# Designing a minibinder against a DUF1330 protein

A phenylalanine on a helix of the target, a DUF1330 domain-containing protein from Sphingomonadaceae, marks the site studied here. Beside it lie the strands of a sheet and a loop bearing arginine and histidine. Every structure and every effect on binding described here is a computational prediction, not a measurement.

Target sequence: MAALMIIYMNITDDSWMESYFAEVPKLLAEYGAETIAGSRHIMRIEGAMPEPDRMAVLRFPSIDAIERFMADERYQPWRQERQRGAAAEIFVFDNAVKRGELA

Starting binder, a helical protein of 85 residues: SEEEEREKEEVLAKLRETRDELARRAAAAGSDPAALEEIRLDAGALAFELIFAYSEFLDEIIEVFKEYPGVPFLEEVRKQLERNR

This is the structural model for those sequences.
């Protein structure tokens, strides 16, 4: 069963990003995370929510894996740096509905 | 768009520099297991970032890694990118 993490991000200070993306993906890989998609060119089709600077979709093996990653002590300094330089909205949901192949 | 095309060319140029550096590190590492592991981890982080930030340029990014066949770490990056196409 897989879980999705949807990230909306507005960047106010990008000085944290180079080292973050050099190291945090290594920790994410330990939790089985993969980036499915992401973009820096976001278009609002409908609604009043401000357009983010970036959106991304990550996939983890489970909600539990997401929770463990977010609580990992090794991640906390990176999380604080990100929170200092960016405003993120992060939503997760369990992708429990599976596309079944019927005979 | 003209701005998106300019951004793409800038990303691809920078990516070629990073690709070439990884290849040089691989050649310099020889059989040193610590150096090889560091390169593997850095290559994985690069692939993650490319998909995270630049999925709309993924086809062009994949071509950058095809220009440099025969380097195992670059081939692994290409394979990961291909899975997300």
């Amino acid at each position: 069963m897989a879980a999705l993490m949807i990230i909306y991000m507005n960047i106010t200070d990008d000085s944290w990003m180079e080292s973050y993306f050099a190291e945090v993906p290594k920790l994410l890989a330990e939790y089985g995370a993969e980036t499915i998609a992401g973009s820096r060119h976001i278009m609002r089709i409908e609604g009043a929510m401000p357009e983010p600077d970036r959106m991304a979709v990550l996939r983890f093996p489970s909600i539990d894996a997401i929770e463990r990653f977010m609580a990992d002590e090794r991640y906390q300094p990176w999380r604080q740096e990100r929170q200092r330089g960016a405003a993120a909205e992060i939503f997760v949901f369990d992708n429990a509905v599976k596309r079944g192949e019927l005979a | 768009s003209e701005e998106e095309e300019r951004e793409k060319e800038e990303v691809l140029a920078k990516l070629r520099e990073t690709r070439d550096e990884l290849a040089r590190r691989a050649a310099a590492a020889g059989s040193d297991p610590a150096a090889l592991e560091e390169i593997r981890l850095d290559a994985g982080a690069l692939a993650f970032e490319l998909i995270f930030a630049y999925s709309e340029f993924l086809d062009e990014i994949i071509e950058v890694f095809k220009e440099y066949p025969g380097v195992p770490f670059l081939e692994e990056v290409r394979k990961q990118l291909e899975r997300n196409r």

Each variant is made from the best design so far, the incumbent, and compared with it. Substituted residues always belong to the binder, and the residues they touch to the target.

## The second helix and the loop after it

Problem. Ser55, in the binder's loop, hydrogen-bonds to the backbone of Gly38, while Leu58 has no steady target contact. What follows from aspartate in place of Ser55 and isoleucine in place of Leu58?

Solution. The variant is predicted to bind more weakly. Asp55 only grazes Ser39, Arg40 and His41, Ile58 stays clear, and binder Ile51 also loses its backbone bond to Gly38. Losing this attachment to the strand probably contributes.

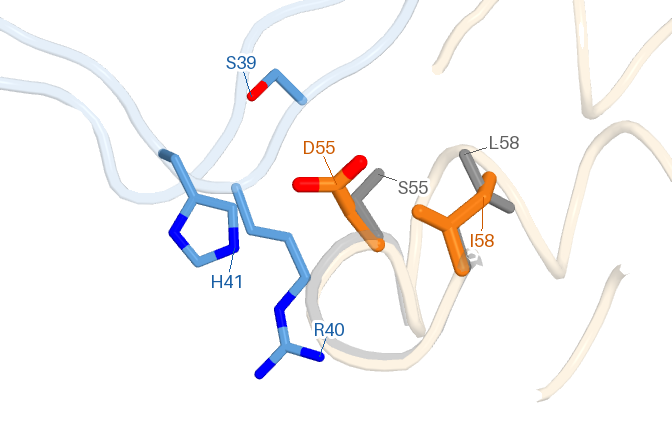
Aspartate in place of Ser55 near Ser39, Arg40 and His41, with the old binder overlaid on the new pose (old side chain gray, new orange, target blue). Each close-up shows one of several predicted models, with close polar atoms joined by dashes; only those that persist from model to model count as bonds in the text.

Problem. On the second helix, Ala45 rests against Pro25 and Lys26, and Phe48 against Pro25, Leu28, Thr35 and Leu58. How do valine in place of Ala45 and leucine in place of Phe48 fare?

Solution. This is a predicted loss, with no reliable pose. Leucine may underfill the ring's space, or branched valine may crowd the target's helix.

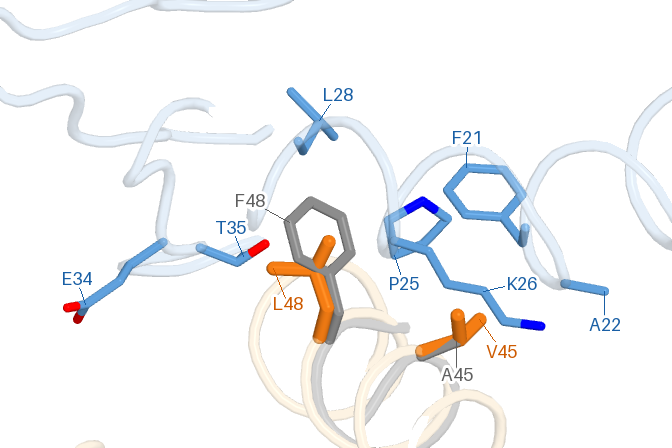
Leu48 and Val45 on the earlier pose, near target Phe21, Pro25, Lys26 and Leu28.

## The target's strand and arginine loop

Problem. Val11 brushes Arg40, and Ala53 lies loosely beside Gly38, Ser39, Arg40 and Arg54. What comes of glutamine in place of Val11 and isoleucine in place of Ala53?

Solution. A much weaker binder is expected, and its placement is uncertain. A bulky hydrocarbon may sit poorly between arginines, though Gln11 could also disturb the binder's packing.

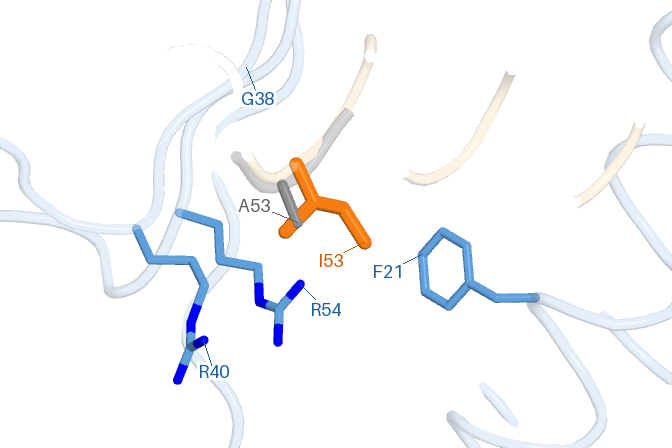
Ile53 on the earlier pose, near target Phe21, Gly38, Arg40 and Arg54.

Problem. Glu7 forms a salt bridge with Arg40 and a hydrogen bond with His41. Ile51 lies against Thr35 and bonds to Gly38 through the backbone. What about leucine in place of Glu7 and threonine in place of Ile51?

Solution. The pair is predicted to be very damaging, and no dependable pose emerges. Leucine cannot pair with a charge and threonine offers less nonpolar surface, so either could be responsible.

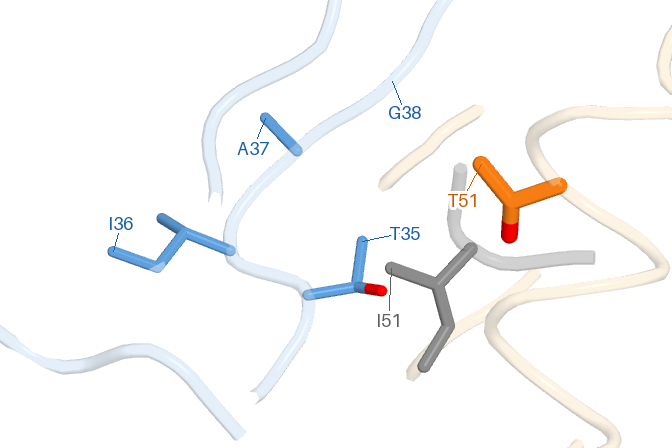
Threonine in place of Ile51, beside target Thr35 to Gly38.

Problem. Glu7 engages Arg40 and His41, and Leu41 leans on Lys26. What is the effect of arginine in place of Glu7 and isoleucine in place of Leu41?

Solution. Binding is predicted to weaken. The binder adopts a different pose, with Arg7 bridging to Glu18 and Ile41 just reaching Ala33. Repulsion from Arg40 may encourage the move.

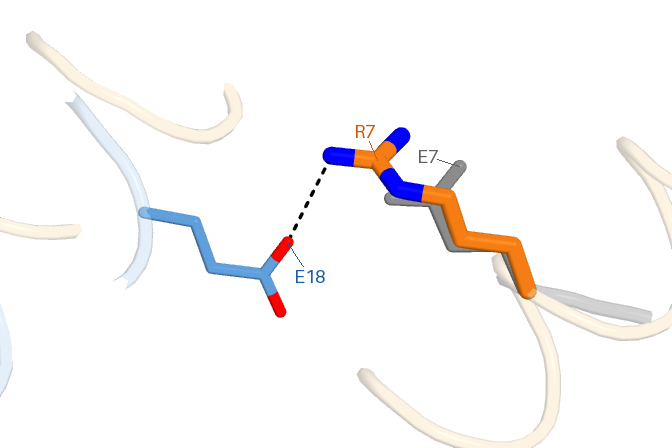
Arginine in place of Glu7 near target Glu18, with the old binder overlaid on the new pose.

Problem. Leu46 makes no lasting target contact, and Ala53 only skims the stretch from Gly38 to Arg40, along with Arg54. How does the design respond to arginine in place of Leu46 and glutamate in place of Ala53?

Solution. It is predicted to bind far more tightly and becomes the incumbent. Glu53 packs against and forms salt bridges with Arg40 and Arg54, adding a backbone bond to Arg40. Binder Phe52 gains contact with Met9 and a backbone bond to Ser39. Arg46 stays off the target, so charge pairing by Glu53 is the likelier explanation, although it is not tested alone.

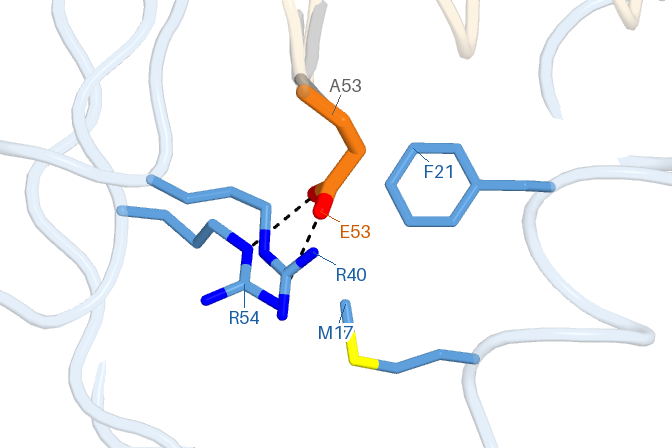
Glutamate in place of Ala53, with target Met17, Phe21, Arg40 and Arg54.

## Around the target's Phe21 and Gly38

Problem. In the new incumbent, Glu49 lies against Phe21, while Ser55 touches Ala37 and bonds to Gly38. What happens with tyrosine in place of Glu49 and aspartate in place of Ser55?

Solution. The variant is expected to be a weaker binder. Tyr49 reaches Met17 and Phe21, and Asp55 pairs with Arg40 and His41, but the pose shifts and binder Glu7 loses those same partners. The new polar contacts seem merely to replace old ones, at the expense of the bonds to Gly38.

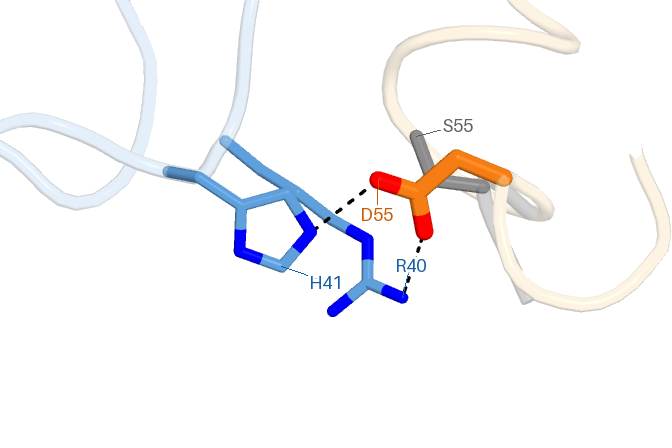
Aspartate in place of Ser55 near target Arg40 and His41, with the old binder overlaid on the new pose.

Problem. Binder Glu17 has no steady partner on the target, whereas Ser55 holds Gly38. What results from alanine in place of Glu17 and aspartate in place of Ser55?

Solution. The predicted loss is large, and the pose is unresolved. Every variant with Asp55 has fallen behind, suggesting that a small, neutral hydroxyl suits this backbone better.

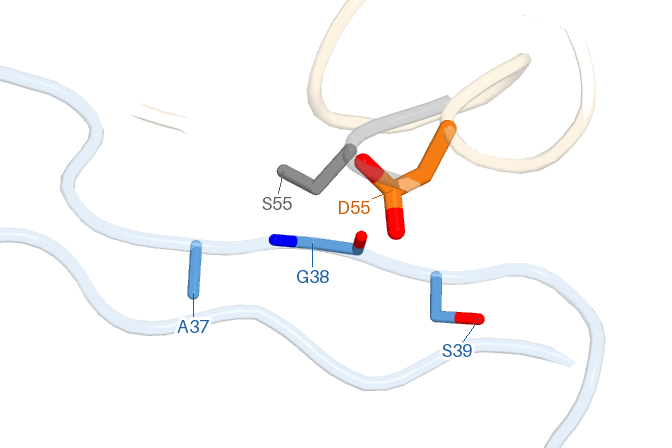
Aspartate in place of Ser55, beside target Ala37, Gly38 and Ser39.

Problem. Glu49 touches Phe21, and Phe65, on the third helix, is not in steady contact with the target. How do tyrosine in place of Glu49 and tyrosine in place of Phe65 perform?

Solution. Much weaker binding is predicted. Tyr49 keeps the Phe21 contact, Tyr65 gains none, and binder Glu7 stops packing against His41. These small differences do not explain the size of the loss.

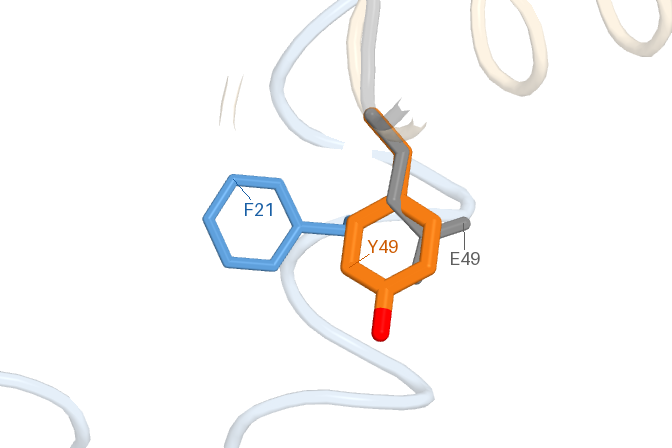
Tyrosine in place of Glu49, beside target Phe21.

Problem. Glu49 meets Phe21, and Asn84, on the fourth helix, grazes Thr35 and Ile36. What about tyrosine in place of Glu49 and leucine in place of Asn84?

Solution. Together they are predicted to be highly damaging. Tyr49 contacts Met17 and Phe21, but Leu84 has no steady contact, and a shift in pose separates binder Glu7 from Arg40 and His41. Asparagine's polar amide may help position the binder at the strand.

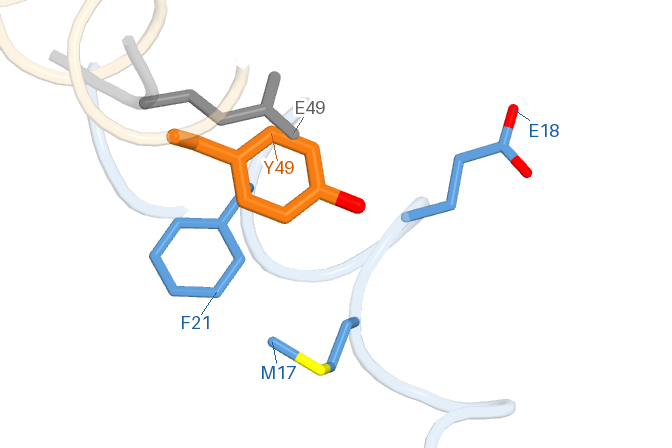
Tyrosine in place of Glu49, with target Met17, Glu18 and Phe21.

Problem. Glu49 adjoins Phe21, while Ile51 covers Thr35 and Ala37 and bonds to Gly38. What do tyrosine in place of Glu49 and alanine in place of Ile51 do?

Solution. They bring a large predicted loss, without a trustworthy pose. Alanine probably leaves a gap over the strand.

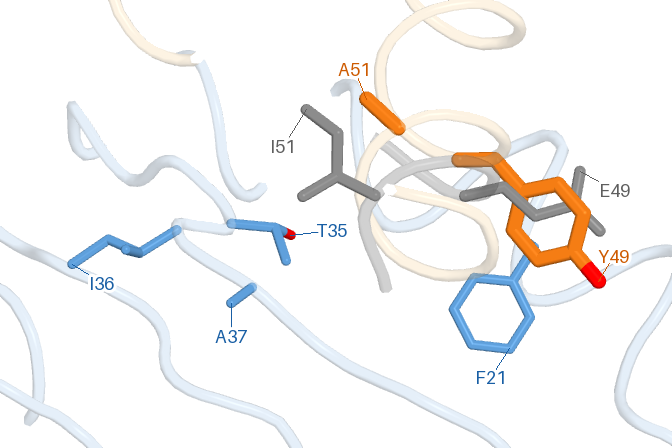
Ala51 and Tyr49 on the earlier pose, near target Phe21, Thr35, Ile36 and Ala37.

Problem. Next to Ile51 and its strand contacts, Phe52 nestles among Met9, Phe21, Thr35, Ala56 and Leu58. What follows from leucine in place of Ile51 and isoleucine in place of Phe52?

Solution. The variant is predicted to bind far more weakly and cannot be placed reliably. Both positions remain hydrophobic, so shape probably matters: isoleucine lacks the reach and flat face of a ring.

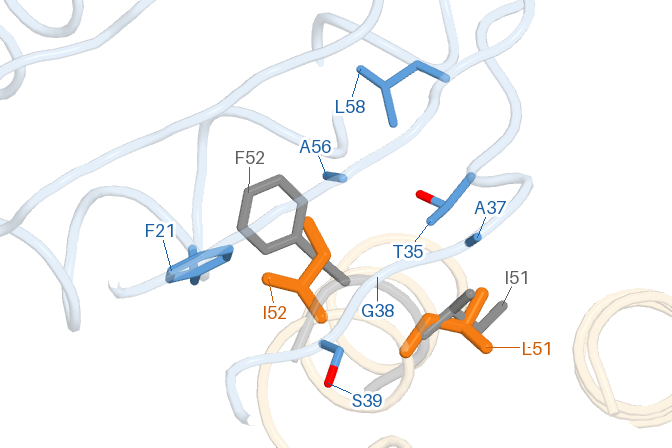
Ile52 and Leu51, with target Phe21, Thr35, Ala37, Ala56 and Leu58.

## The polar rim and the nonpolar center

Problem. Leu41 contacts Lys26, and Glu56 hydrogen-bonds to Ser39. How do phenylalanine in place of Leu41 and lysine in place of Glu56 fare?

Solution. A far weaker binder is expected, with no settled pose. Lysine brings positive charge toward target Arg40, and the larger ring may also fit poorly.

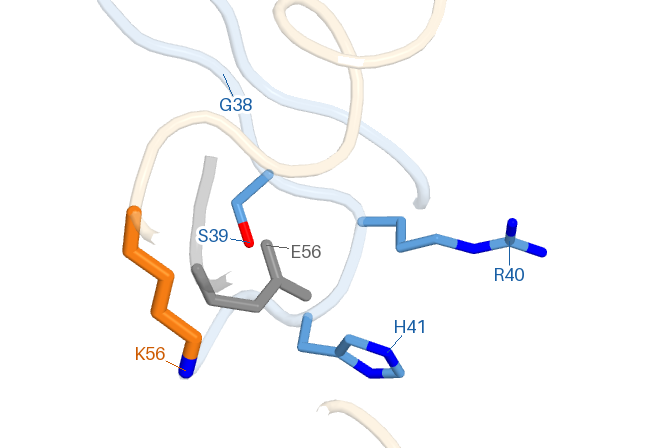
Lysine in place of Glu56, near target Gly38, Ser39, Arg40 and His41.

Problem. Glu49 sits against Phe21, and Glu56 bonds to Ser39. What comes of isoleucine in place of Glu49 and arginine in place of Glu56?

Solution. Predicted binding falls sharply. Ile49 touches Met17 and Phe21, but Arg56 finds no steady partner. The pose shifts, binder Glu10 takes over Arg40 and His41 from Glu7, and binder Lys14 comes close to the like-charged Arg40. Charge reversal beside this loop is a plausible cause.

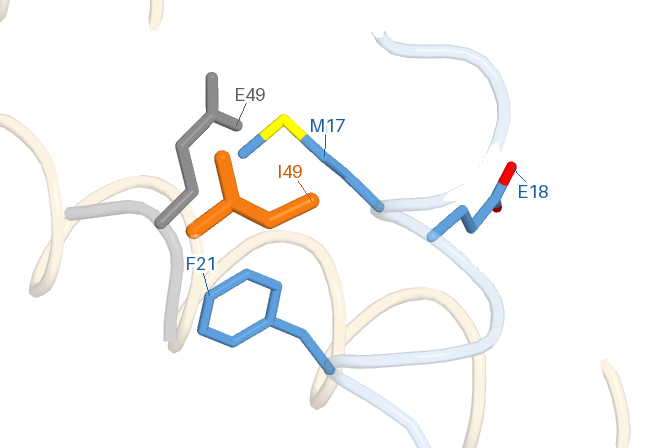
Isoleucine in place of Glu49 near target Met17, Glu18 and Phe21, with the old binder overlaid on the new pose.

Problem. Phe48 spans Phe21, Pro25, Leu28, Glu34, Thr35 and Leu58, while Glu56 bonds to Ser39. What is the effect of lysine in place of Phe48 and glutamine in place of Glu56?

Solution. The combination is predicted to be severely damaging, leaving the pose in doubt. Burying a charge in this largely nonpolar hollow is probably costly.

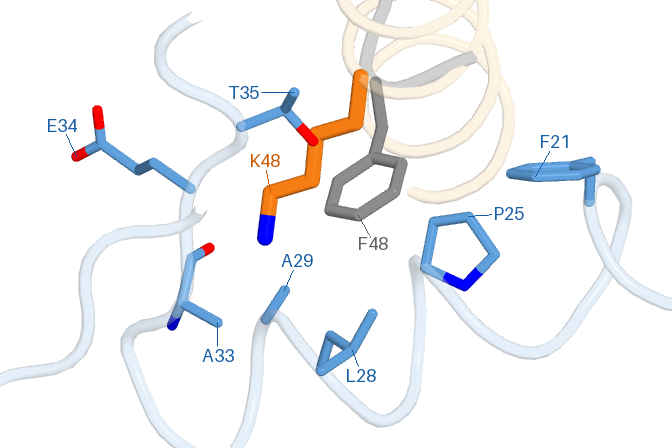
Lys48 on the earlier pose, among target Phe21, Pro25, Leu28, Glu34 and Thr35.

Problem. Ile51 covers Thr35 and Ala37, and Glu53 pairs with Arg40 and Arg54. What happens with valine in place of Ile51 and arginine in place of Glu53?

Solution. Binding is predicted to be much weaker, and no convincing pose is found. Arg53 would face positive charges where glutamate is attracted, and valine trims the strand packing.

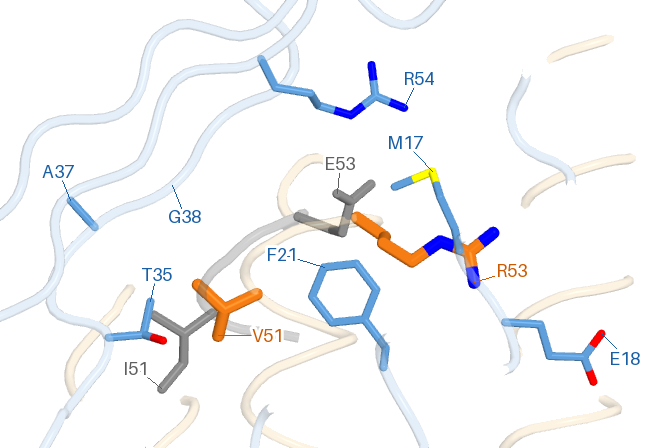
Arg53 and Val51, with target Phe21, Thr35, Ala37 and Arg54.

Problem. Tyr54 packs against and hydrogen-bonds to Arg40, and Asn84 brushes Thr35 and Ile36. What about leucine in place of Tyr54 and glutamate in place of Asn84?

Solution. This is a large predicted loss with an uncertain pose. Leucine lacks tyrosine's ring and hydroxyl, and Glu84 may be repelled by target Glu34.

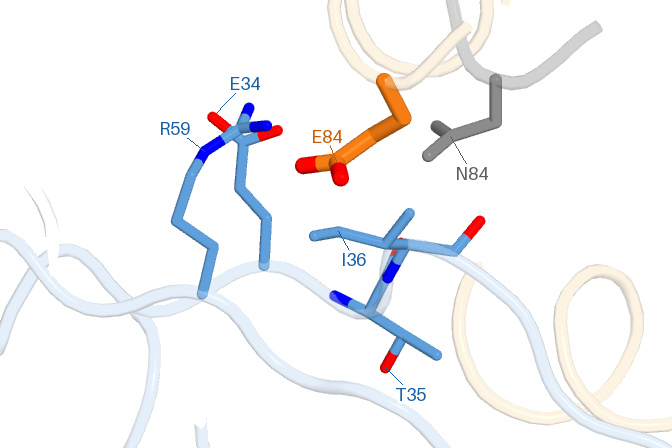
Glu84 on the earlier pose, near target Glu34, Thr35, Ile36 and Arg59.

Problem. Phe52 fills the space beside Phe21, Ala56 and Leu58, and Tyr54 holds Arg40. How do valine in place of Phe52 and proline in place of Tyr54 perform?

Solution. The variant is expected to be a much weaker binder and has no clear pose. Valine likely leaves a cavity, while proline removes a ring suited to arginine and may distort the loop.

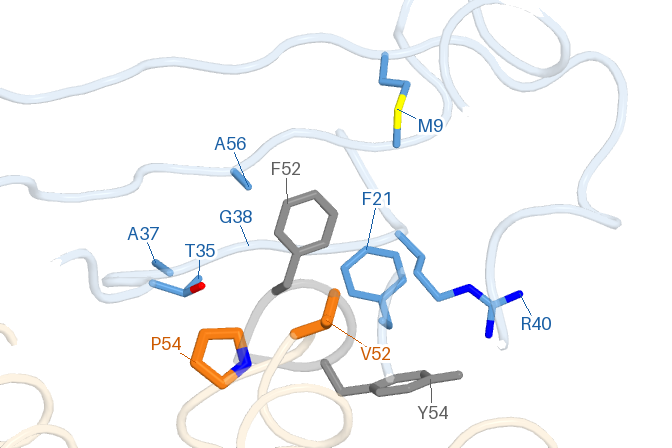
Val52 and Pro54 on the earlier pose, near target Met9, Phe21, Arg40 and Ala56.

Problem. Arg19, on the first helix, has no steady target contact, and Glu49 touches Phe21. What results from leucine in place of Arg19 and tyrosine in place of Glu49?

Solution. The variant is predicted to bind more tightly and becomes the incumbent. Tyr49 packs against Phe21, while Leu19 stays off the target. Binder Phe52 gains contact with Arg54 and Glu56 a salt bridge to Arg40, although Glu7 releases His41 and Ile51 loses its Gly38 bond. Aromatic packing may help, but Tyr49 also appears in variants that fall behind, so the predicted gain belongs to the pair.

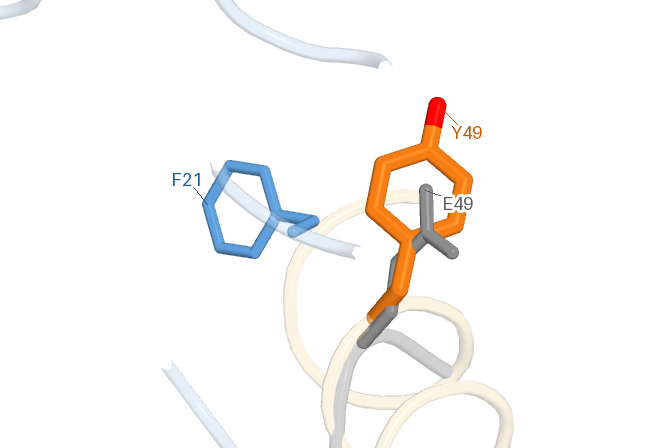
Tyrosine in place of Glu49, against target Phe21.

## What this target wants from a binder

This last incumbent is the best design overall, carrying Leu19, Arg46, Tyr49 and Glu53. It is predicted to bind far more tightly than the start, with a confidently modelled interface.

Final sequence: SEEEEREKEEVLAKLRETLDELARRAAAAGSDPAALEEIRLDAGARAFYLIFEYSEFLDEIIEVFKEYPGVPFLEEVRKQLERNR

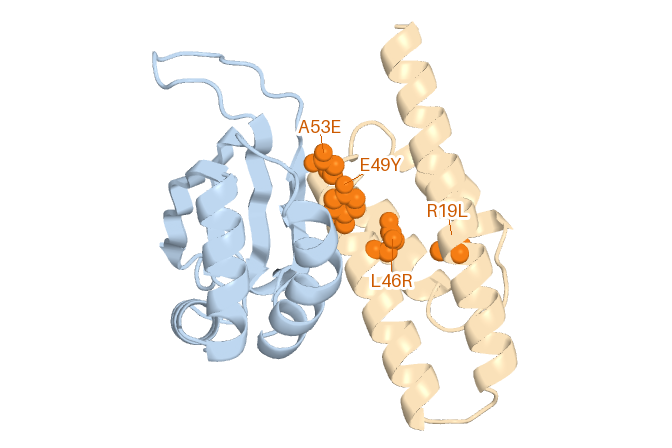
The final complex, with the target pale blue, the binder pale orange and the side chains that differ from the start as orange spheres.

Because substitutions come in pairs, preferences at single positions are inferences. The predictions favor a nonpolar center, with binder Phe48 and Phe52 filling the space beside the target's Phe21 and Ile51 covering its Thr35. Small Ala45 fits against the target's Pro25, and Leu41 and Asp42 meet its Lys26. Tyrosine at binder position 49 is favored only in company with Leu19.

At the rim, the predictions favor glutamates at binder positions 7, 53 and 56, facing the target's Arg40, His41 and Arg54, with Tyr54 against Arg40. Neutral, polar Ser55 and Asn84 suit the target's backbone at Gly38 and Thr35. They disfavor smaller or charged side chains in the center, positive charges facing the arginines, and aspartate at position 55.